# Substitutions in a minibinder against a putative bacterial zinc protease

The target was a bacterial protein annotated as a putative ATP-dependent zinc protease domain-containing protein.

Target sequence: MAAKKRDLKVIGRLEPINFPEWDLYGIDAKIDTGAYTSSLHCHHIKPVQKDEGEYVRFNLLDPSHETYNDKLFELPIHRKKVVKSSNGSREERFIVKTKVQLFDRLLTAELSLTDRSEMRYPVLVGRKLINGRFLVDVSQKYLSEKEIKEQT

Starting binder sequence: SDAEDAEKKFYFYLLFYNYLEARLANGGEPDDPDDVFADYTVEQLREARRESLEFAREYLAEARRLARQ

Computed backbone of the complex, before any changes:
């Protein structure tokens, strides 16, 4: 029995992404097919031990939305991984889970928290969210908004 | 701005409505274990679709009201 598949939507190299559990909408996301795991641009990343488990605190960096830069998050750590930076040092990265909407899909996403000053966008969307769901047209941007404008 | 935030929520719910329409047109069958609606029945999908359209209409009206202030 073959699995049913819906037609794959085409998304651009940039799309808005929504975080309904965080009441954050229209956050710029760069679609990064070179990465498997999605990333969230953060600062002040700090683990916190609580009775119910280990959490991570962070602030979201978004150069286009100053108020989002000051919002404090505290979420359960889903997973930790050690990565090697370009200078050869090792650092620990925290992965959190939350619901995201990308185009017409509402998904539970794993987000690697990163404090990298070279990130131009607050979110990078990796292949885990894209595989089997979207085709990426790198010549286009914000196709989800264009679809709504055409419908209305 | 508050008007822009309402408009973003309008986009969220209308895109969501479109997804639920497509899911129901395909018999309601899940095809993705990470889809938060994977375990919804057809009736739950129909209710979510109805609610999504209602919220989209409400946020569009709110965005238009705030833009006129």
């Amino acid at each position: 029995m073959a699995a049913k598949k819906r037609d794959l939507k085409v998304i651009g190299r940039l799309e808005p992404i929504n975080f309904p559990e965080w009441d954050l909408y229209g956050i710029d996301a760069k679609i990064d097919t070179g990465a498997y795991t999605s990333s969230l641009h953060c600062h002040h990343i700090k683990p916190v031990q609580k009775d119910e488990g280990e959490y991570v605190r962070f602030n979201l960096l978004d150069p286009s939305h100053e108020t989002y830069n000051d919002k404090l998050f505290e979420l359960p750590i889903h997973r930790k991984k050690v990565v090697k930076s370009s200078n050869g040092s090792r650092e620990e990265r925290f992965i959190v889970k939350t619901k995201v909407q990308l185009f017409d899909r509402l998904l539970t996403a794993e987000l690697s928290l990163t404090d990298r000053s070279e990130m131009r966008y607050p979110v990078l969307v990796g292949r885990k969210l894209i595989n089997g769901r979207f085709l990426v047209d790198v010549s286009q941007k914000y196709l989800s908004e264009k679809e709504i404008k055409e419908q209305t | 701005s508050d008007a822009e935030d309402a408009e973003k929520k309008f986009y969220f719910y209308l895109l969501f409505y479109n997804y639920l329409e497509a899911r129901l047109a395909n018999g309601g069958e899940p095809d993705d274990p990470d889809d938060v609606f994977a375990d919804y029945t057809v009736e739950q999908l129909r209710e979510a679709r109805r609610e999504s359209l209602e919220f989209a209409r409400e946020y569009l009206a709110e965005a238009r009201r705030l833009a006129r202030q």

All structures and binding effects here were predicted by a model, so experiments might show something different.

## 1. K8E and L15N

In the binder's first helix, K8 lay against target Y25 and G26, and L15 against target F103 and I148. Computed binding went down sharply, and the starting design remained the reference. The candidate could not be placed reliably on the target. Reversing a charge and making a hydrophobic contact polar could each have hurt, but their effects were not separated.

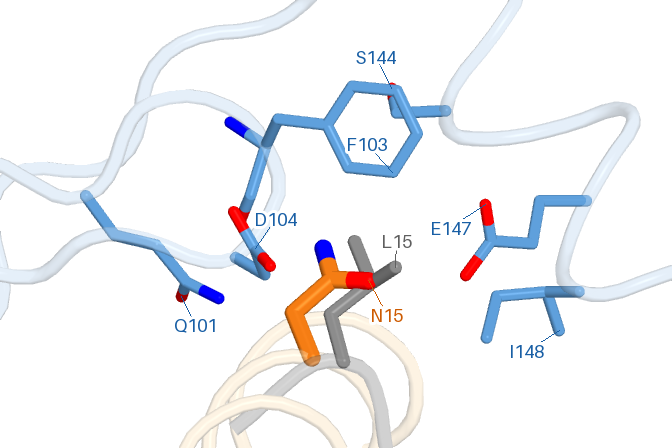
L15N laid onto the earlier pose near target F103 and I148, with the old side chain gray, the new one orange and target residues blue. Only one of the repeated predictions is pictured each time, with dashes for its possible hydrogen bonds; a bond that most other predictions lack is treated as absent in the text.

## 2. N18L and P33D

Binder N18 hydrogen-bonded to target Q151, while P33, in the binder's loop, had no lasting contact. The pair sent computed binding far down and was dropped. No dependable bound structure emerged. Leucine's side chain cannot hydrogen-bond, and removing proline may have loosened the loop, so either could have been responsible.

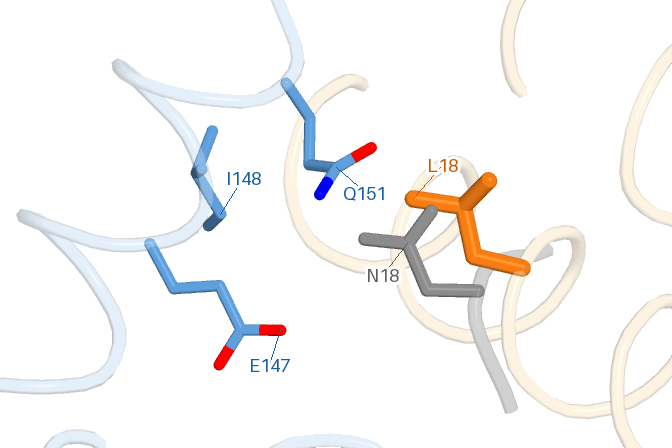
N18L beside target E147, I148 and Q151.

## 3. Y19G

Y19, in the binder's first helix, rested on target R6, D104 and R105. Computed binding went up by a large margin, making this candidate the reference. Glycine only grazed R6 and D104, but binder L15 now reached target S144, binder N18 hydrogen-bonded to target E147, and binder A22 met target R6. The bulky ring had probably kept the helix from settling against the target.

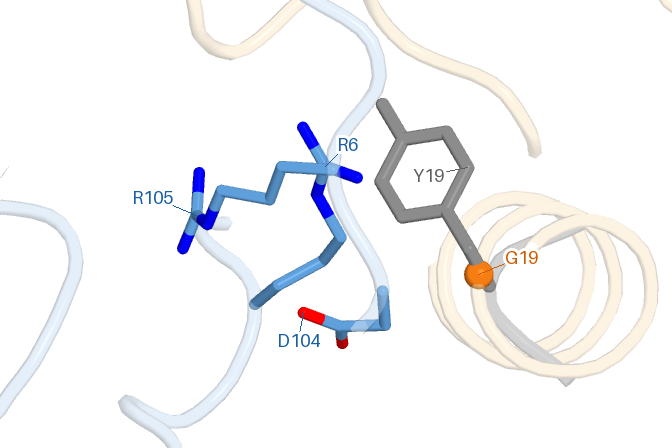
Y19G with target R6, D104 and R105.

## 4. D35V

In the reference, binder loop residue D35 formed a salt bridge with target R6. With valine there, computed binding fell steeply, so aspartate stayed. V35 leaned on target R105 and the binder shifted: its K9 lost target D23 and Y25, while its K8 left target G26 and paired with D23. An acidic side chain likely helped to position the loop on this arginine-rich surface.

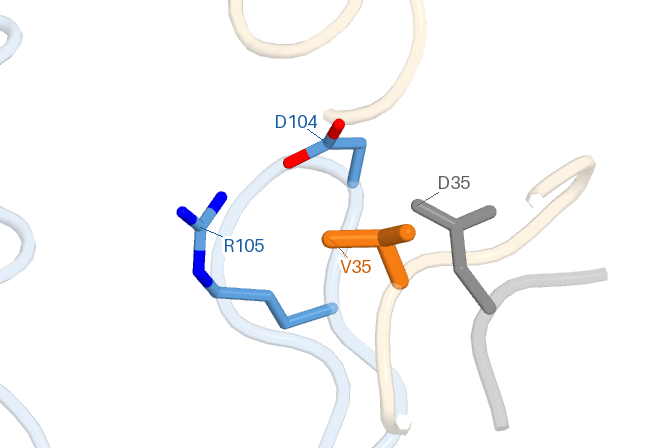
D35V near target D104 and R105, with the old binder laid onto the new pose.

## 5. L14W and G19R

Binder L14 touched target I148 and Q151, and binder G19 just brushed target R6 and D104. Computed binding went far down, and neither substitution was kept. W14 contacted target I148 and T152 and hydrogen-bonded to Q151, while R19 pressed on target D104 and R105, close to the latter's positive charge. The contacts gained with Y19G disappeared. Renewed crowding and charge repulsion at position 19 were plausible causes, though the tryptophan may have contributed.

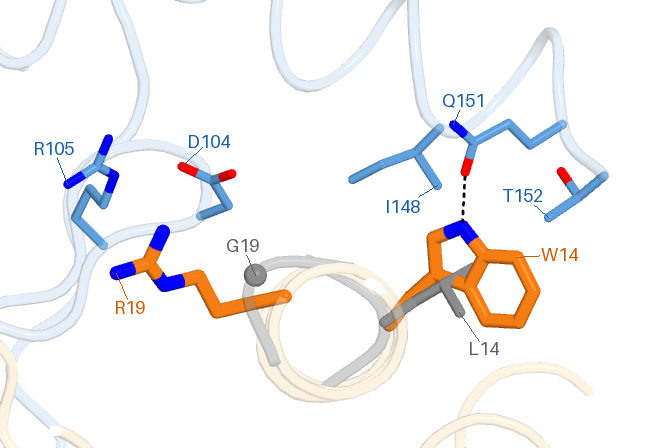
L14W and G19R among target D104, R105, I148, Q151 and T152.

## 6. D5E and F55K

Neither D5 in the binder's first helix nor F55 in its second made persistent contact with the target. Computed binding went up, and both substitutions joined Y19G in the reference. E5 and K55 were also out of steady contact, so the interface did not explain the gain. An effect on the binder's own fold was possible, since glutamate generally suits helices better than aspartate, but neither change was tested alone.

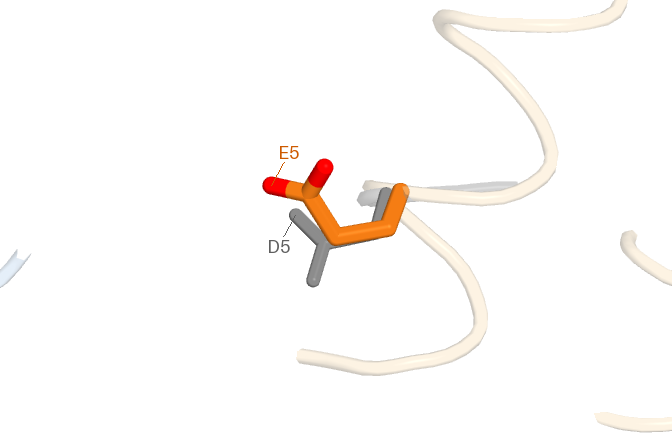
D5E, with no target residue near enough to draw.

## 7. R68A

R68, near the end of the binder's second helix, had no stable partner on the target. Computed binding held about level, and the reference was retained. Alanine had no partner either, which suggested that this position mattered little to the interface.

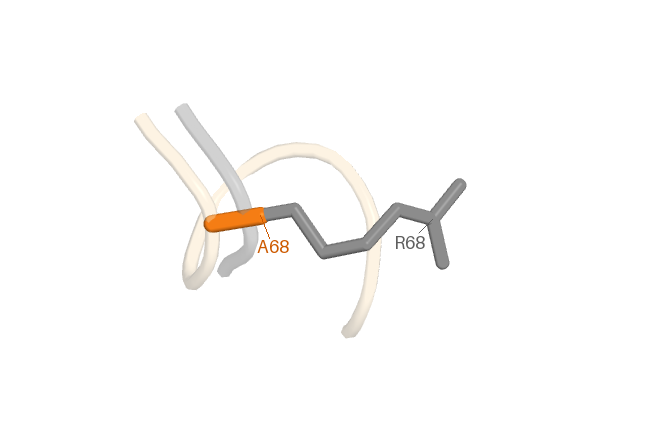
R68A, with no target residue within drawing range.

## 8. E43A and R68A

Binder E43 and R68 both belonged to the second helix, and neither engaged the target consistently. Replacing them left computed binding essentially unchanged, and the candidate was set aside. The alanines formed no lasting contacts, and the lost charges appeared dispensable.

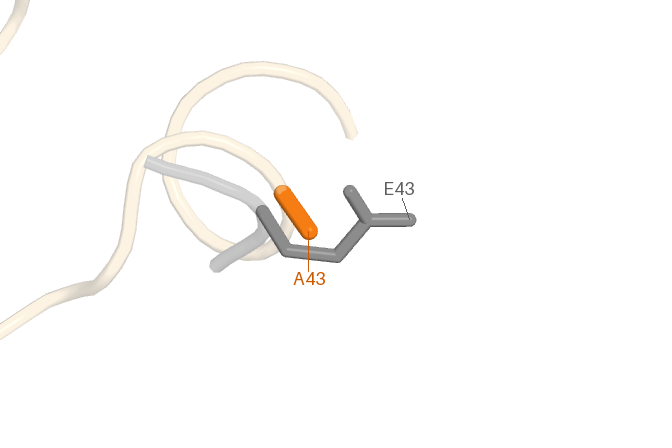
E43A, too far from the target for any of its residues to appear.

## 9. L14I

Binder L14 sat against I148 and Q151 in the target's C-terminal helix. There was no clear movement in computed binding, so leucine stayed. I14 kept the I148 contact but not Q151, and binder N18 lost its hydrogen bond to target E147. A similarly sized hydrophobic group on I148 was apparently enough.

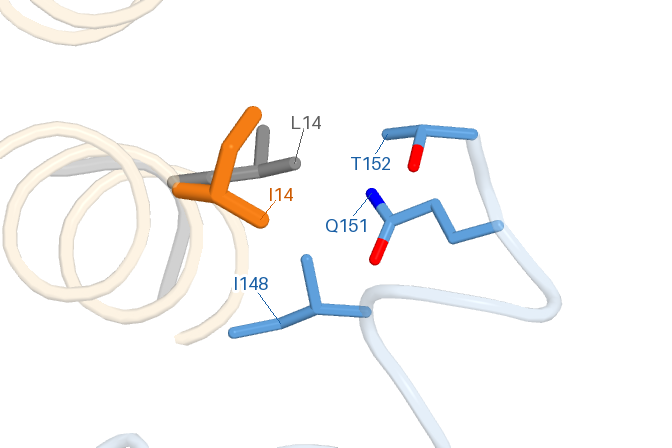
L14I next to target I148, Q151 and T152.

## 10. N18R

Binder N18 hydrogen-bonded to target E147 and Q151. Computed binding dropped a long way, and the substitution was rejected. R18 still bonded to Q151 and lay against it, but the E147 bond was gone, binder F10 lost target I148, and binder L15 lost target S144. Candidate 9 had tolerated losing the E147 bond, so the likelier problem was a long side chain disturbing the seating of the helix.

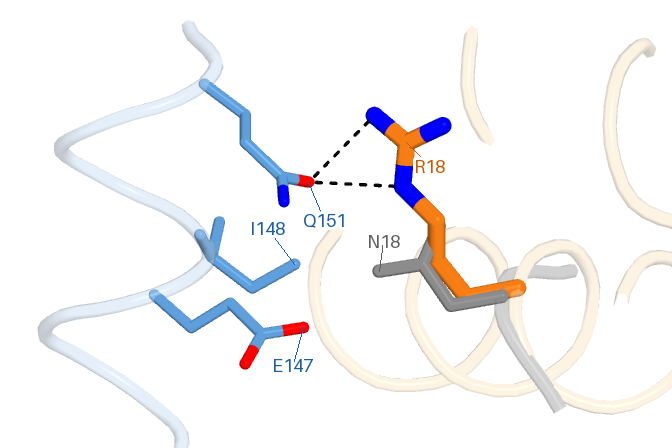
N18R with target E147, I148 and Q151.

## 11. V36K

Binder loop residue V36 nestled against target K99, L106 and L107, with a backbone-to-backbone hydrogen bond to L106. Lysine brought computed binding sharply down and was not carried forward. The model found no trustworthy binding arrangement. Compact, β-branched valine probably suited pairing with the target strand, whereas lysine would have put a positive charge beside the leucines and K99.

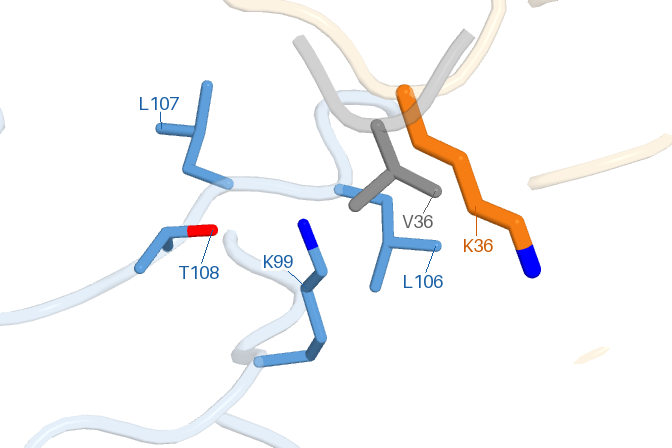
V36K by target K99, L106, L107 and T108.

## 12. F12N and D35F

Binder F12 contacted target N18, P20, Y25 and Q101, with a backbone hydrogen bond to Q101, while binder D35 paired with target R6. A large fall in computed binding followed, and the reference stood. The complex was too uncertain for new contacts to be assigned. Losing the aromatic ring could have been costly, but candidate 4 had shown that replacing D35 alone could do great harm.

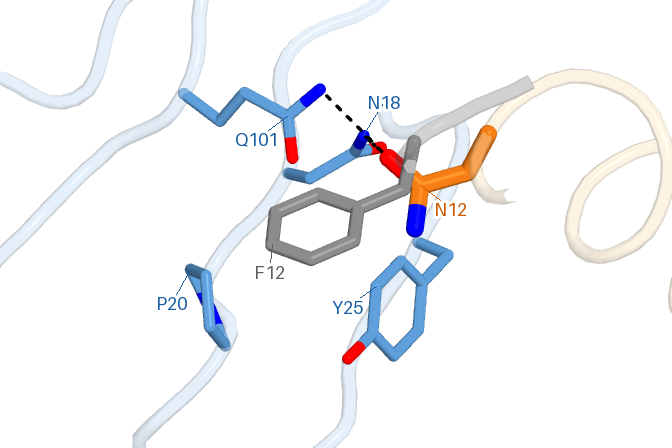
F12N amid target N18, P20, Y25 and Q101.

## 13. K8M

Binder K8 lay along target Y25 and G26. Computed binding went down heavily, so lysine was retained. Methionine touched the same residues, leaving the loss unexplained by contacts. Both this substitution and the earlier K8E removed a positive charge, which may have mattered near acidic target residues such as D23.

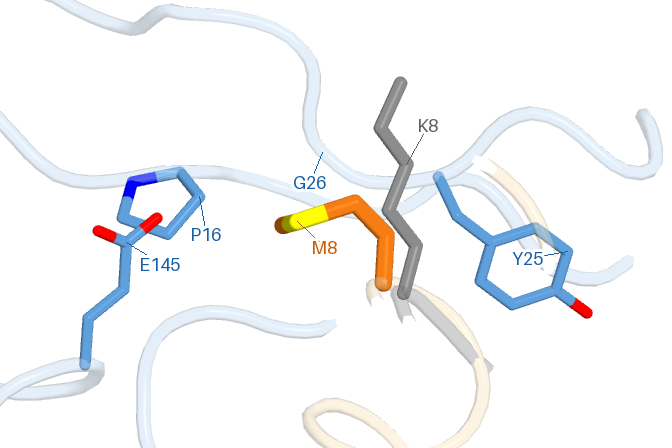
K8M with target P16, Y25, G26 and E145.

## 14. F16T

F16, in the binder's first helix, leaned on target L106. Threonine raised computed binding, and this candidate became the reference. T16 hydrogen-bonded to target Q101, binder F12 now reached L106, and binder L15 met Q101. The L15 contact with target S144 and the binder N18 bond to target E147 were lost. The smaller side chain seemed to supply a polar partner for Q101 while letting F12 cover the leucine.

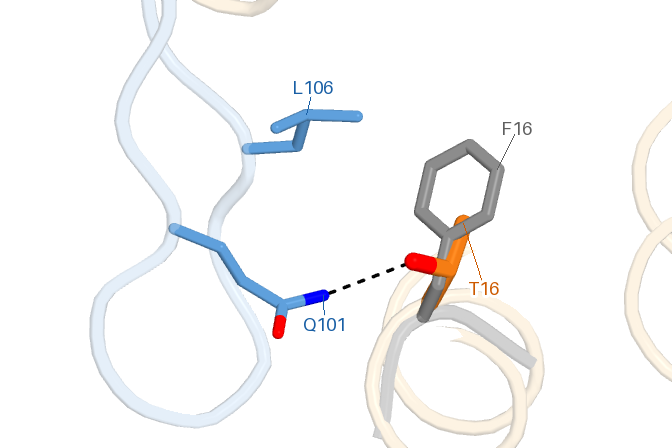
F16T beside target Q101 and L106.

## 15. N26Q and D31Q

Binder N26 touched target K4 and hydrogen-bonded to the K5 backbone. Binder D31 touched target K5 and held R6 through a salt bridge and a hydrogen bond to its backbone. Computed binding stayed roughly where it was, and neither substitution was adopted.

Neither glutamine kept a regular target contact. Binder L15 lost target Q101, binder A22 lost target R6, and binder D35 moved its salt bridge from R6 to target R105. Contacts with the target's N-terminal segment may have contributed little, or the new salt bridge may have compensated.

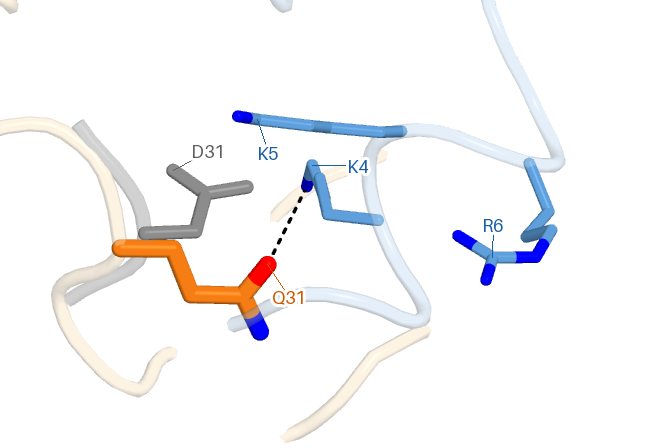
D31Q near target K4, K5 and R6.

## 16. A22Q

A22, in the binder's first helix, touched target R6. The candidate about matched the reference in computed binding, so alanine remained. Glutamine made the same contact, suggesting room for a longer side chain but no benefit from it.

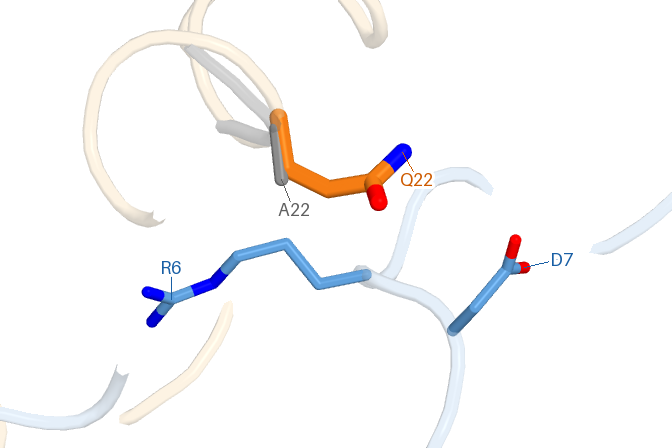
A22Q alongside target R6 and D7.

## The best design and what the predictions favored

Candidate 14 was the best overall, carrying D5E, F16T, Y19G and F55K. Its computed binding was far above that of the start, and its interface was predicted with confidence.

Final binder sequence: SDAEEAEKKFYFYLLTYNGLEARLANGGEPDDPDDVFADYTVEQLREARRESLEKAREYLAEARRLARQ

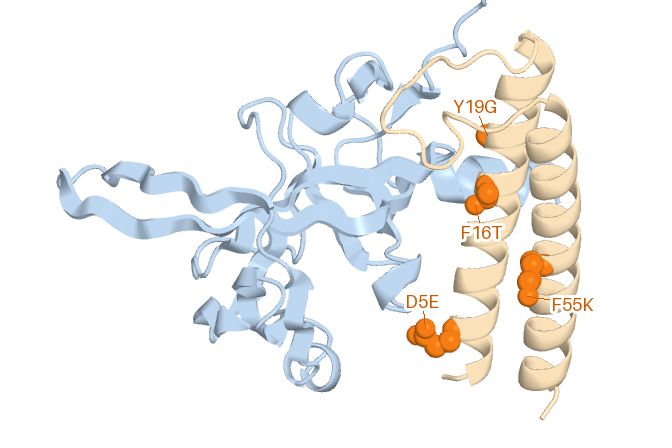
The whole final complex, with the target pale blue, the binder pale orange and side chains that differ from the start as orange spheres.

The predictions favored an interface carried by the binder's first helix and the loop after it. Binder F10, Y11, L14 and L15 gathered hydrophobic side chains around target I148, with isoleucine tolerated at 14, and aromatic F12 covered target P20, Y25 and L106. Of these binder positions, only 14 was varied alone. Around this core, the model preferred positively charged lysine at 8, small polar threonine at 16, a short amide at 18 and minimal bulk at 19.

In the binder's loop, the predictions favored compact, hydrophobic V36 against the target strand and an acid at 35. Binder D32 and D34 also paired with target arginines, though neither was varied. Binder positions 22, 26, 31, 43 and 68 tolerated the substitutions tried, and E5 with K55 helped without steady target contact. By these predictions, the changes to avoid were removing the charge at 8 or 35, putting a long basic side chain at 18 or 36, and restoring bulk at 19.